Biochemist: The target is a type II toxin-antitoxin system RelE/ParE family toxin: MVWKSKNVRIIFKDDAKISYKRLNAIVKDQKSKNTNKSFEISLLNSIEQKISILKTNPFYGDNISKKIIPEKYDVSNLWRMEITGYWRMLYAIEGTDIEIICFILDILDHDSYNKIFRYRKR

The starting design is a 64-residue minibinder: NIDDDSSSGRGGRSRRWRALLARLRYYRRRLRRARARGDEEAAEKIEREIRRVIDAFVELFDDD

Folding the sequences together gives this model.
Amino acid sequence: MVWKSKNVRIIFKDDAKISYKRLNAIVKDQKSKNTNKSFEISLLNSIEQKISILKTNPFYGDNISKKIIPEKYDVSNLWRMEITGYWRMLYAIEGTDIEIICFILDILDHDSYNKIFRYRKR
Amino acid sequence: NIDDDSSSGRGGRSRRWRALLARLRYYRRRLRRARARGDEEAAEKIEREIRRVIDAFVELFDDD
């Protein structure tokens, strides 16, 4: 829409922060050893592309039904974005009159995602 | 009994996460009410509290 949107803040929570830091360290090490093509590089680039999208449209992802939100995330809303290699990025949105906050909750491979949502599937 | 180290580690972070969310939602409700009654001075004070909560979220996850 065309009217001014609020600023969007990205905050990585717990597991997502650890995963993101580890991935950055792996990529940094690979590049220092002249590796410029890897799954980890592709994954990090995809994550950063999706974060850029969230900064302009936090509602771009798929909204997960409140009924199936895993209790482990301790949130009242959950959104999902697909990233490369069948990975998923899970996030929650908290709006304020000042800004919108996207909490990045988890970054999961295909199997980990399916394991978490197995009980929630219809 | 509490078999976790609730002041630090993952258990303590989960408790602080829930507390910060509750505080954020409390101030968000108060901000809406202050703006609805036209109380700009109260609204500015509440906005500062919201920013402090947001900063606390950032700090909570930077100590890993």

How does it sit?

Structural biologist: All structures and binding changes here are computational predictions, not observations. Two binder helices lie against the target's strands and neighbouring loops. On the first, arginines pair with target Asp14, Asp15, Asp74, Glu94 and Asp97, while Trp17 rests on target Lys13, Asp74 and Phe103. On the second, Ile50, Ile54, Phe57, Val58 and Phe61 cover a strip that includes target Ile98, Ile101, Phe103 and Ile11.

Biochemist: What happens with Arg18→Trp + Phe61→Tyr in the binder?

Structural biologist: That variant comes out far behind in the prediction. Tryptophan cannot keep Arg18's salt bridge to target Asp74, and tyrosine adds a hydroxyl where Phe61 meets target Ile11 through Asp14. Either could hurt, but no reliable pose emerges.

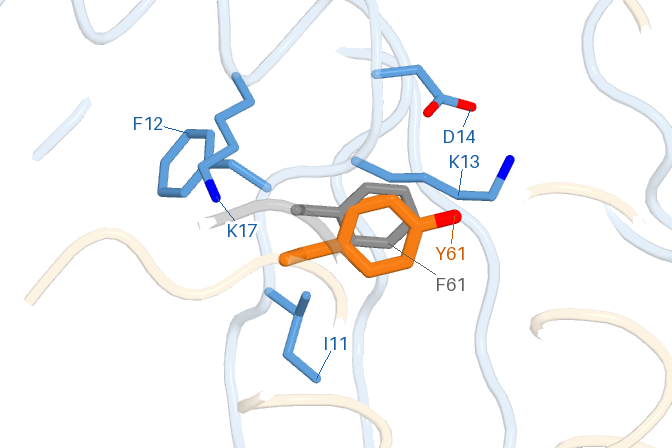
Phe61→Tyr near target Ile11, Phe12 and Lys13, with the old side chain gray, the new one orange and target residues blue. In every panel, a dashed line is a polar contact in that particular model; the description keeps to bonds found in a majority of the models.

Biochemist: And Ile50→Val + Phe61→Met + Asp64→Gln?

Structural biologist: It is less likely to bind than the starting design, by the model. Its placement is uncertain. Asp64 has no stable contact to lose, so I suspect reduced packing, from trimming Ile50 beside target Thr96 and Ile98 or removing Phe61's ring.

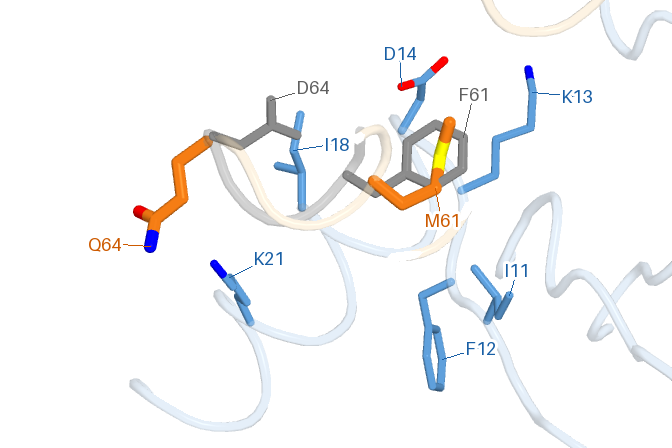
Phe61→Met + Asp64→Gln near target Ile11, Phe12 and Lys21.

Biochemist: What about Trp17→Tyr + Arg18→Lys + Ile54→Lys?

Structural biologist: The modelled interaction gets much weaker, with no dependable pose. Tyrosine offers target Phe103 a smaller ring, and Lys18 has less reach toward target Asp74. Lys54 puts a positive charge where isoleucine fits against target Arg9, Glu99 and Ile101, which may be costly.

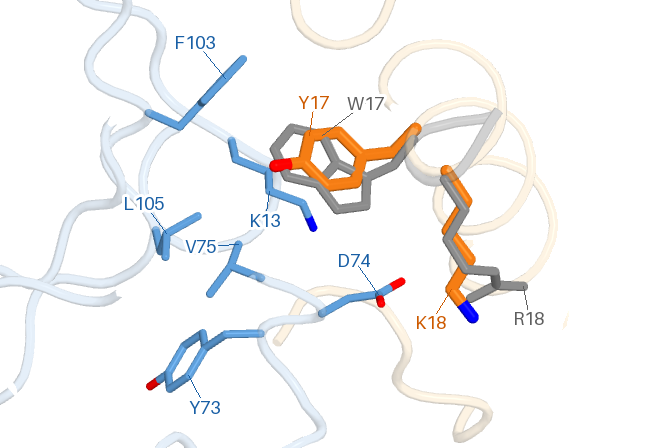
Trp17→Tyr + Arg18→Lys, laid onto the earlier design's pose, near target Lys13, Asp74 and Phe103.

Biochemist: How does Leu24→Met + Arg28→Asn fare?

Structural biologist: It comes out far ahead in the prediction and becomes the best design so far. Leu24 touches only target Glu94, whereas flexible Met24 also reaches Thr96 and Ile101. Asn28 gives up arginine's salt bridge to target Glu94 and hydrogen bond to Gly95, instead lying against Thr96 and hydrogen-bonding to the Asp97 backbone. Binder Arg32 also meets that aspartate. The pair seems to fit this loop more closely, though I cannot divide the credit.

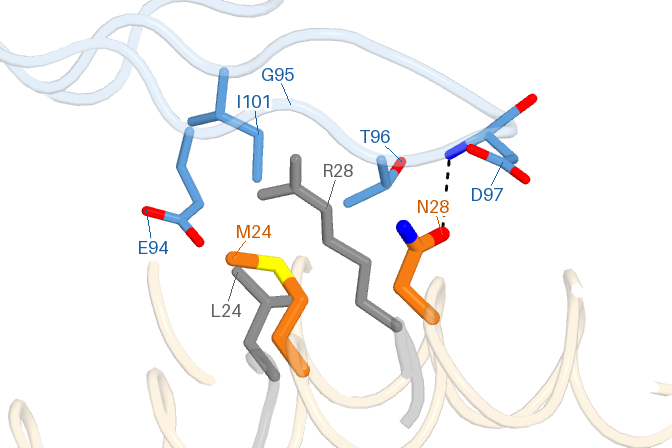
Leu24→Met + Arg28→Asn near target Glu94, Thr96, Asp97 and Ile101.

Biochemist: With those carried forward, what does Arg35→Glu + Val58→Ser + Asp64→Gln do?

Structural biologist: It is predicted to be strongly deleterious. Without a trustworthy pose, I can only infer why. Glu35 brings negative charge near target Asp97, serine removes hydrophobic cover from target Ile11, and glutamine cannot keep the salt bridge Asp64 now makes with target Lys21.

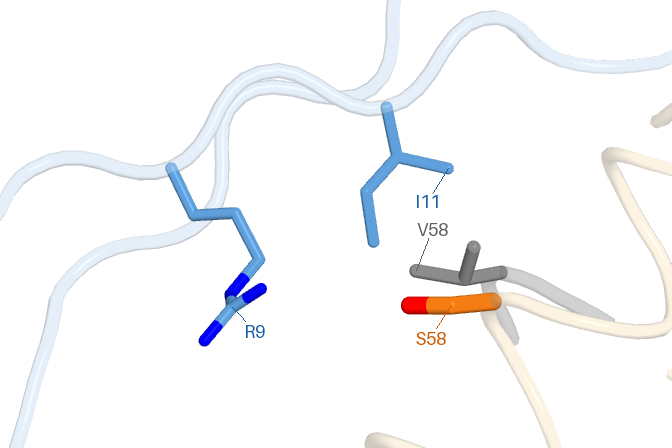
Val58→Ser, laid onto the earlier design's pose, near target Arg9 and Ile11.

Biochemist: And Ile50→Val + Phe61→Met?

Structural biologist: The prediction puts it far behind the best design so far. Val50 still touches target Ile98. Met61 keeps target Ile11 through Lys13 and gains a backbone hydrogen bond to target Lys17, but leaves Asp14. Binder Trp17 loses its hydrogen bond to target Asp74. These modest shifts hardly explain the size of the drop.

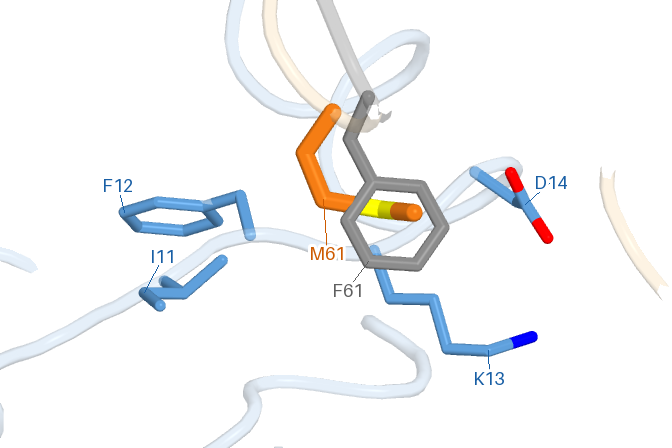
Phe61→Met near target Ile11 through Asp14.

Biochemist: What about Arg10→Gln + Arg18→Pro?

Structural biologist: By the model, binding is much less likely. Gln10 loses the salt bridges to target Asp14 and Asp15, and Pro18 only grazes target Asp74, arginine's former partner. Proline may also disturb the helix.

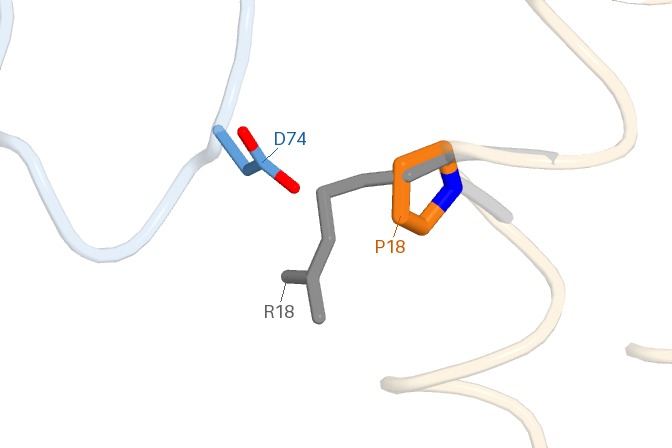
Arg18→Pro near target Asp74.

Biochemist: And Arg13→His + Arg18→Ala?

Structural biologist: The modelled interaction gets weaker. His13 replaces a salt bridge to target Asp14 with a hydrogen bond, and Ala18 scarcely reaches target Asp74. Lost charge pairing is a plausible cause.

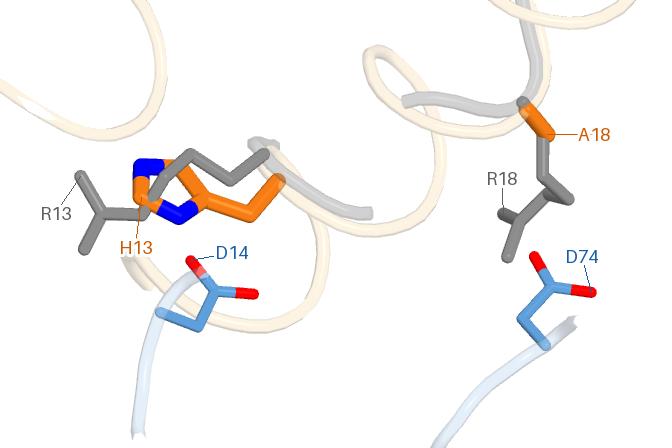
Arg13→His + Arg18→Ala near target Asp14 and Asp74.

Biochemist: How about Arg25→Glu + Ile54→Leu?

Structural biologist: That is predicted to be highly deleterious, and the binder has no convincing placement. Glu25 may repel target Glu94, which Arg25 pairs with. Leucine stays hydrophobic, but its different branching may fit poorly against target Arg9, Glu99 and Ile101.

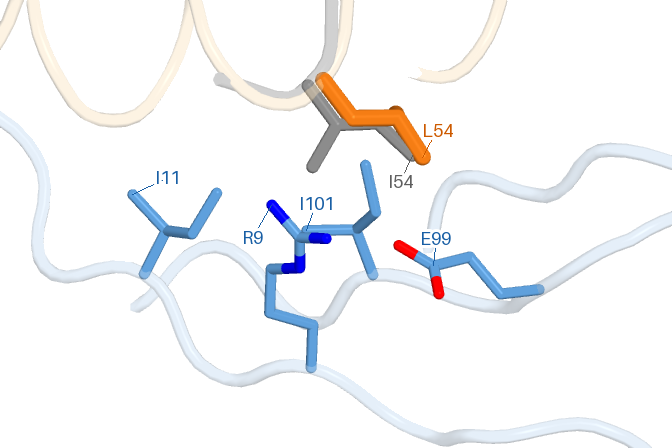
Ile54→Leu near target Arg9, Glu99 and Ile101.

Biochemist: What does Arg18→Gln + Phe57→Arg do?

Structural biologist: It falls far behind in the prediction. The new contacts are uncertain, but it removes the charge facing target Asp74 and adds one beside target Phe103, where a nonpolar partner probably fits better.

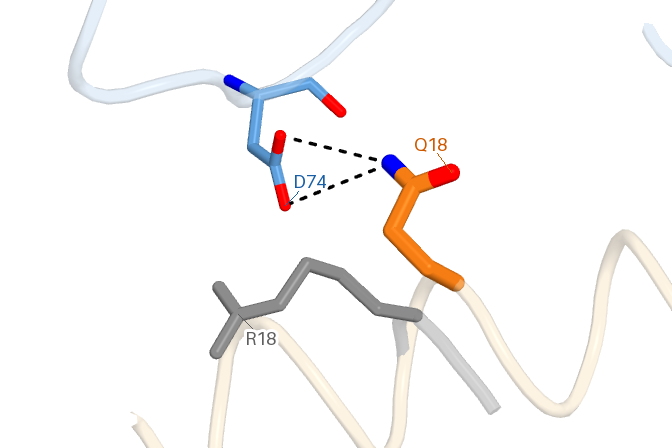
Arg18→Gln near target Asp74.

Biochemist: And Leu21→Met + Arg35→Pro + Ile54→Phe?

Structural biologist: This variant is much less likely to bind, by the model, and has no clear pose. Met21 alters the side chain against target Glu94. Arg35 only brushes the target, but proline could distort its helix, and Phe54 could crowd target Ile101.

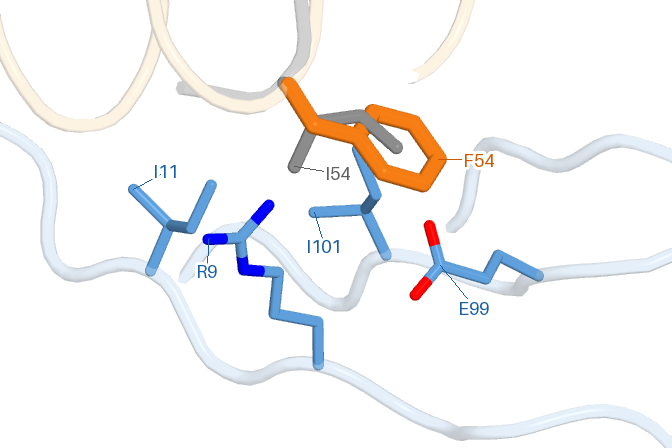
Ile54→Phe near target Arg9, Glu99 and Ile101.

Biochemist: What about Leu21→Gln + Val58→Ile + Phe61→Leu?

Structural biologist: The modelled interaction weakens sharply. Position 21 turns polar beside target Glu94, and the side chains covering target Ile11 change shape. With the geometry unresolved, the cause is unclear.

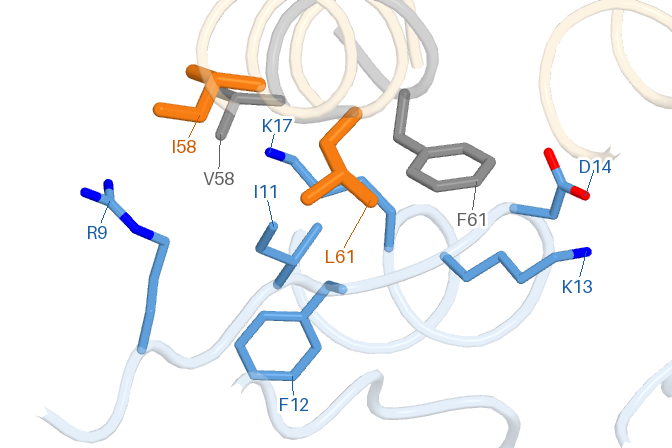
Val58→Ile + Phe61→Leu, laid onto the earlier design's pose, near target Arg9, Ile11 and Lys13.

Biochemist: How does Asn28→Lys + Ile54→Gln + Asp63→Gln fare?

Structural biologist: It lands far behind in the prediction, and the binder docks differently. Lys28 leaves target Thr96 and Asp97 for the target backbone at Phe59 through Gly61. Gln54 moves to target Trp3 and Asn57, and Gln63 loses a glancing contact with target Lys21. The move suggests that the original surfaces no longer match.

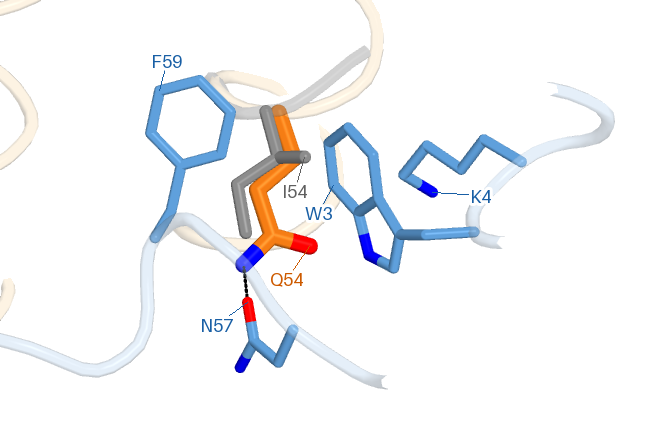
Ile54→Gln, with the old binder laid onto the new pose, near target Trp3 and Asn57.

Biochemist: And Ser14→Asn + Ile50→Val + Phe57→Leu?

Structural biologist: That is predicted to be beneficial, making it the best design so far. Ser14 only skims target Asp74, whereas Asn14 hydrogen-bonds to target Lys13. Val50 and Leu57 retain target Ile98 and Phe103, respectively. Binder Trp17, Leu21 and Val58 gain contacts with target Val75, Phe103 and Arg9, in that order. Smaller side chains may let the helices settle, though Trp17's hydrogen bond goes, as does some packing by Arg32 and Phe61.

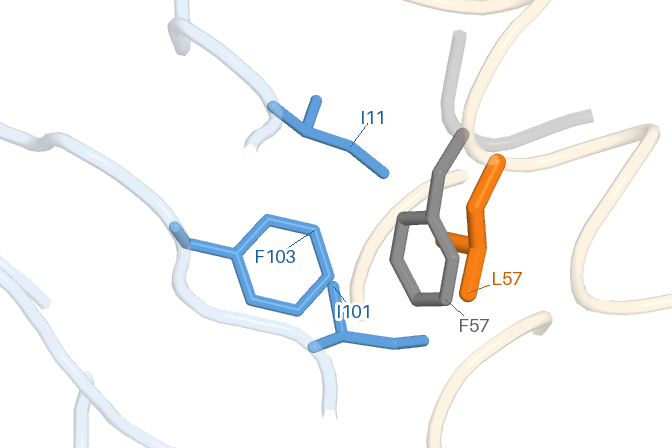
Phe57→Leu near target Ile11, Ile101 and Phe103.

Biochemist: Building on that, what about Asn28→Arg + Phe61→Tyr + Asp64→Gln?

Structural biologist: Binding becomes much less likely, by the model. Arg28 hydrogen-bonds to target Gly95, abandoning Thr96 and Asp97. Tyr61 loses target Asp14, while position 64 stays barely in reach of target Lys21. That points to positions 28 and 61 without separating them.

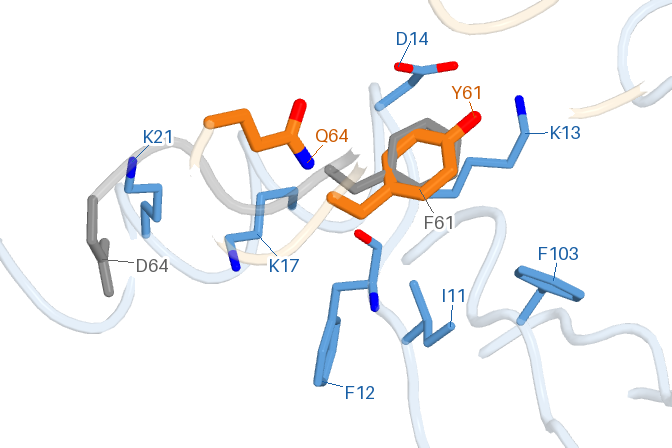
Phe61→Tyr + Asp64→Gln near target Ile11, Lys13, Asp14 and Lys21.

Biochemist: And Arg10→Glu + Leu21→Arg?

Structural biologist: The pair is predicted to be about neutral and is not kept. Glu10 replaces attraction to target Asp14 and Asp15 with like charges. Arg21 leaves target Glu94 and Phe103 to form a salt bridge with Asp74 and a hydrogen bond to its backbone. Gain and loss may cancel.

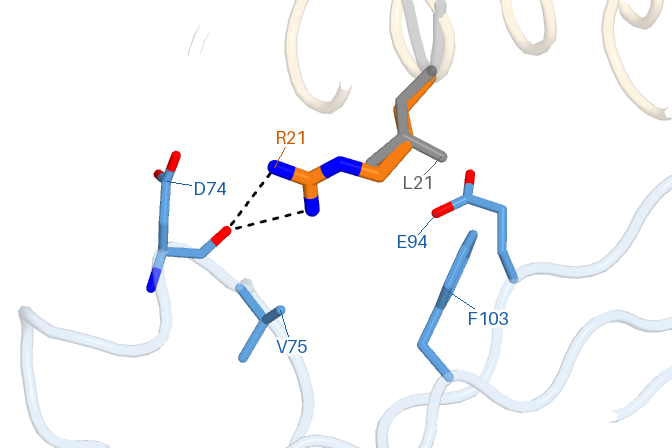
Leu21→Arg near target Asp74, Glu94 and Phe103.

Biochemist: What does Arg13→Gln + Asn14→His + Arg35→Phe do?

Structural biologist: The modelled interaction gets far weaker. Gln13 loses the salt bridge to target Asp14, and Phe35 loses the one Arg35 now makes with target Asp97. His14 switches from target Lys13 to Asp74, apparently without compensating.

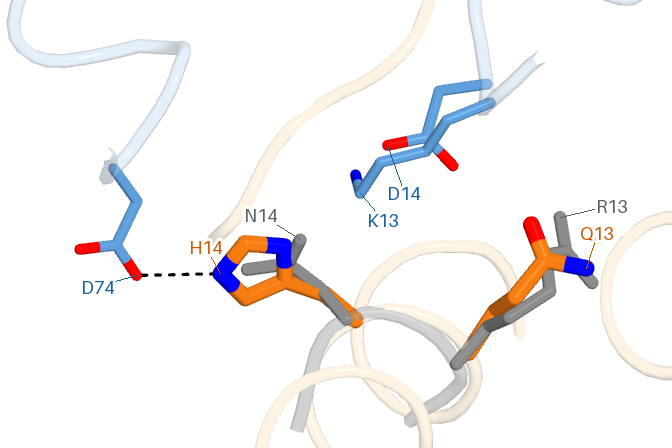
Arg13→Gln + Asn14→His near target Lys13, Asp14 and Asp74.

Biochemist: How about Arg13→Gly + Asn14→Glu + Leu57→Glu?

Structural biologist: It is predicted to be strongly deleterious, leaving no credible pose. Glycine removes a partner for target Asp14 and may loosen the helix. Glu14 could repel target Asp74, and Glu57 would place charge against target Phe103.

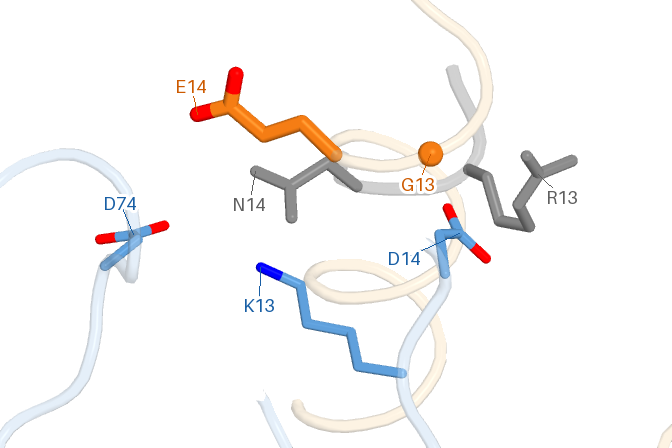
Arg13→Gly + Asn14→Glu near target Lys13, Asp14 and Asp74.

Biochemist: Which design is best overall?

Structural biologist: The one carrying Ser14→Asn + Leu24→Met + Arg28→Asn + Ile50→Val + Phe57→Leu. It comes out far ahead of the start in the prediction, with a confidently modelled interface: NIDDDSSSGRGGRNRRWRALLARMRYYNRRLRRARARGDEEAAEKIEREVRRVIDALVELFDDD

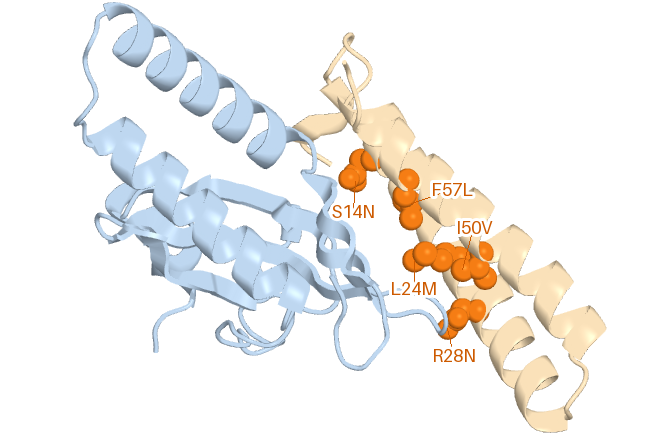
The whole final complex, with the target pale blue, the binder pale orange and side chains that differ from the start as orange spheres.

Biochemist: So what does this target want from a binder?

Structural biologist: The predictions favor a fitted hydrophobic centre edged with arginines, though every variant combines changes, so individual preferences are inferred. In the centre, binder Trp17 and Leu57 cover target Phe103, Ile54 meets target Ile101, Val58 and Phe61 cover target Ile11, and Val50 suffices for target Ile98. Around target Thr96 and Asp97, the favored pair is a flexible, nonpolar Met24 and a short, hydrogen-bonding Asn28.

At the edges, binder Arg13, Arg18, Arg25 and Arg35 pair with target Asp14, Asp74, Glu94 and Asp97, respectively, and Asn14 offers target Lys13 a neutral hydrogen-bond partner. Binder Arg10 appears replaceable, at least alongside Leu21→Arg.

In the binder, the predictions argue against removing those other arginines, putting proline in the first helix, placing a charge at 57 or a long basic side chain at 28, and replacing Ile54 or Phe61. At those two positions, even conservative changes appear only in variants that come out behind.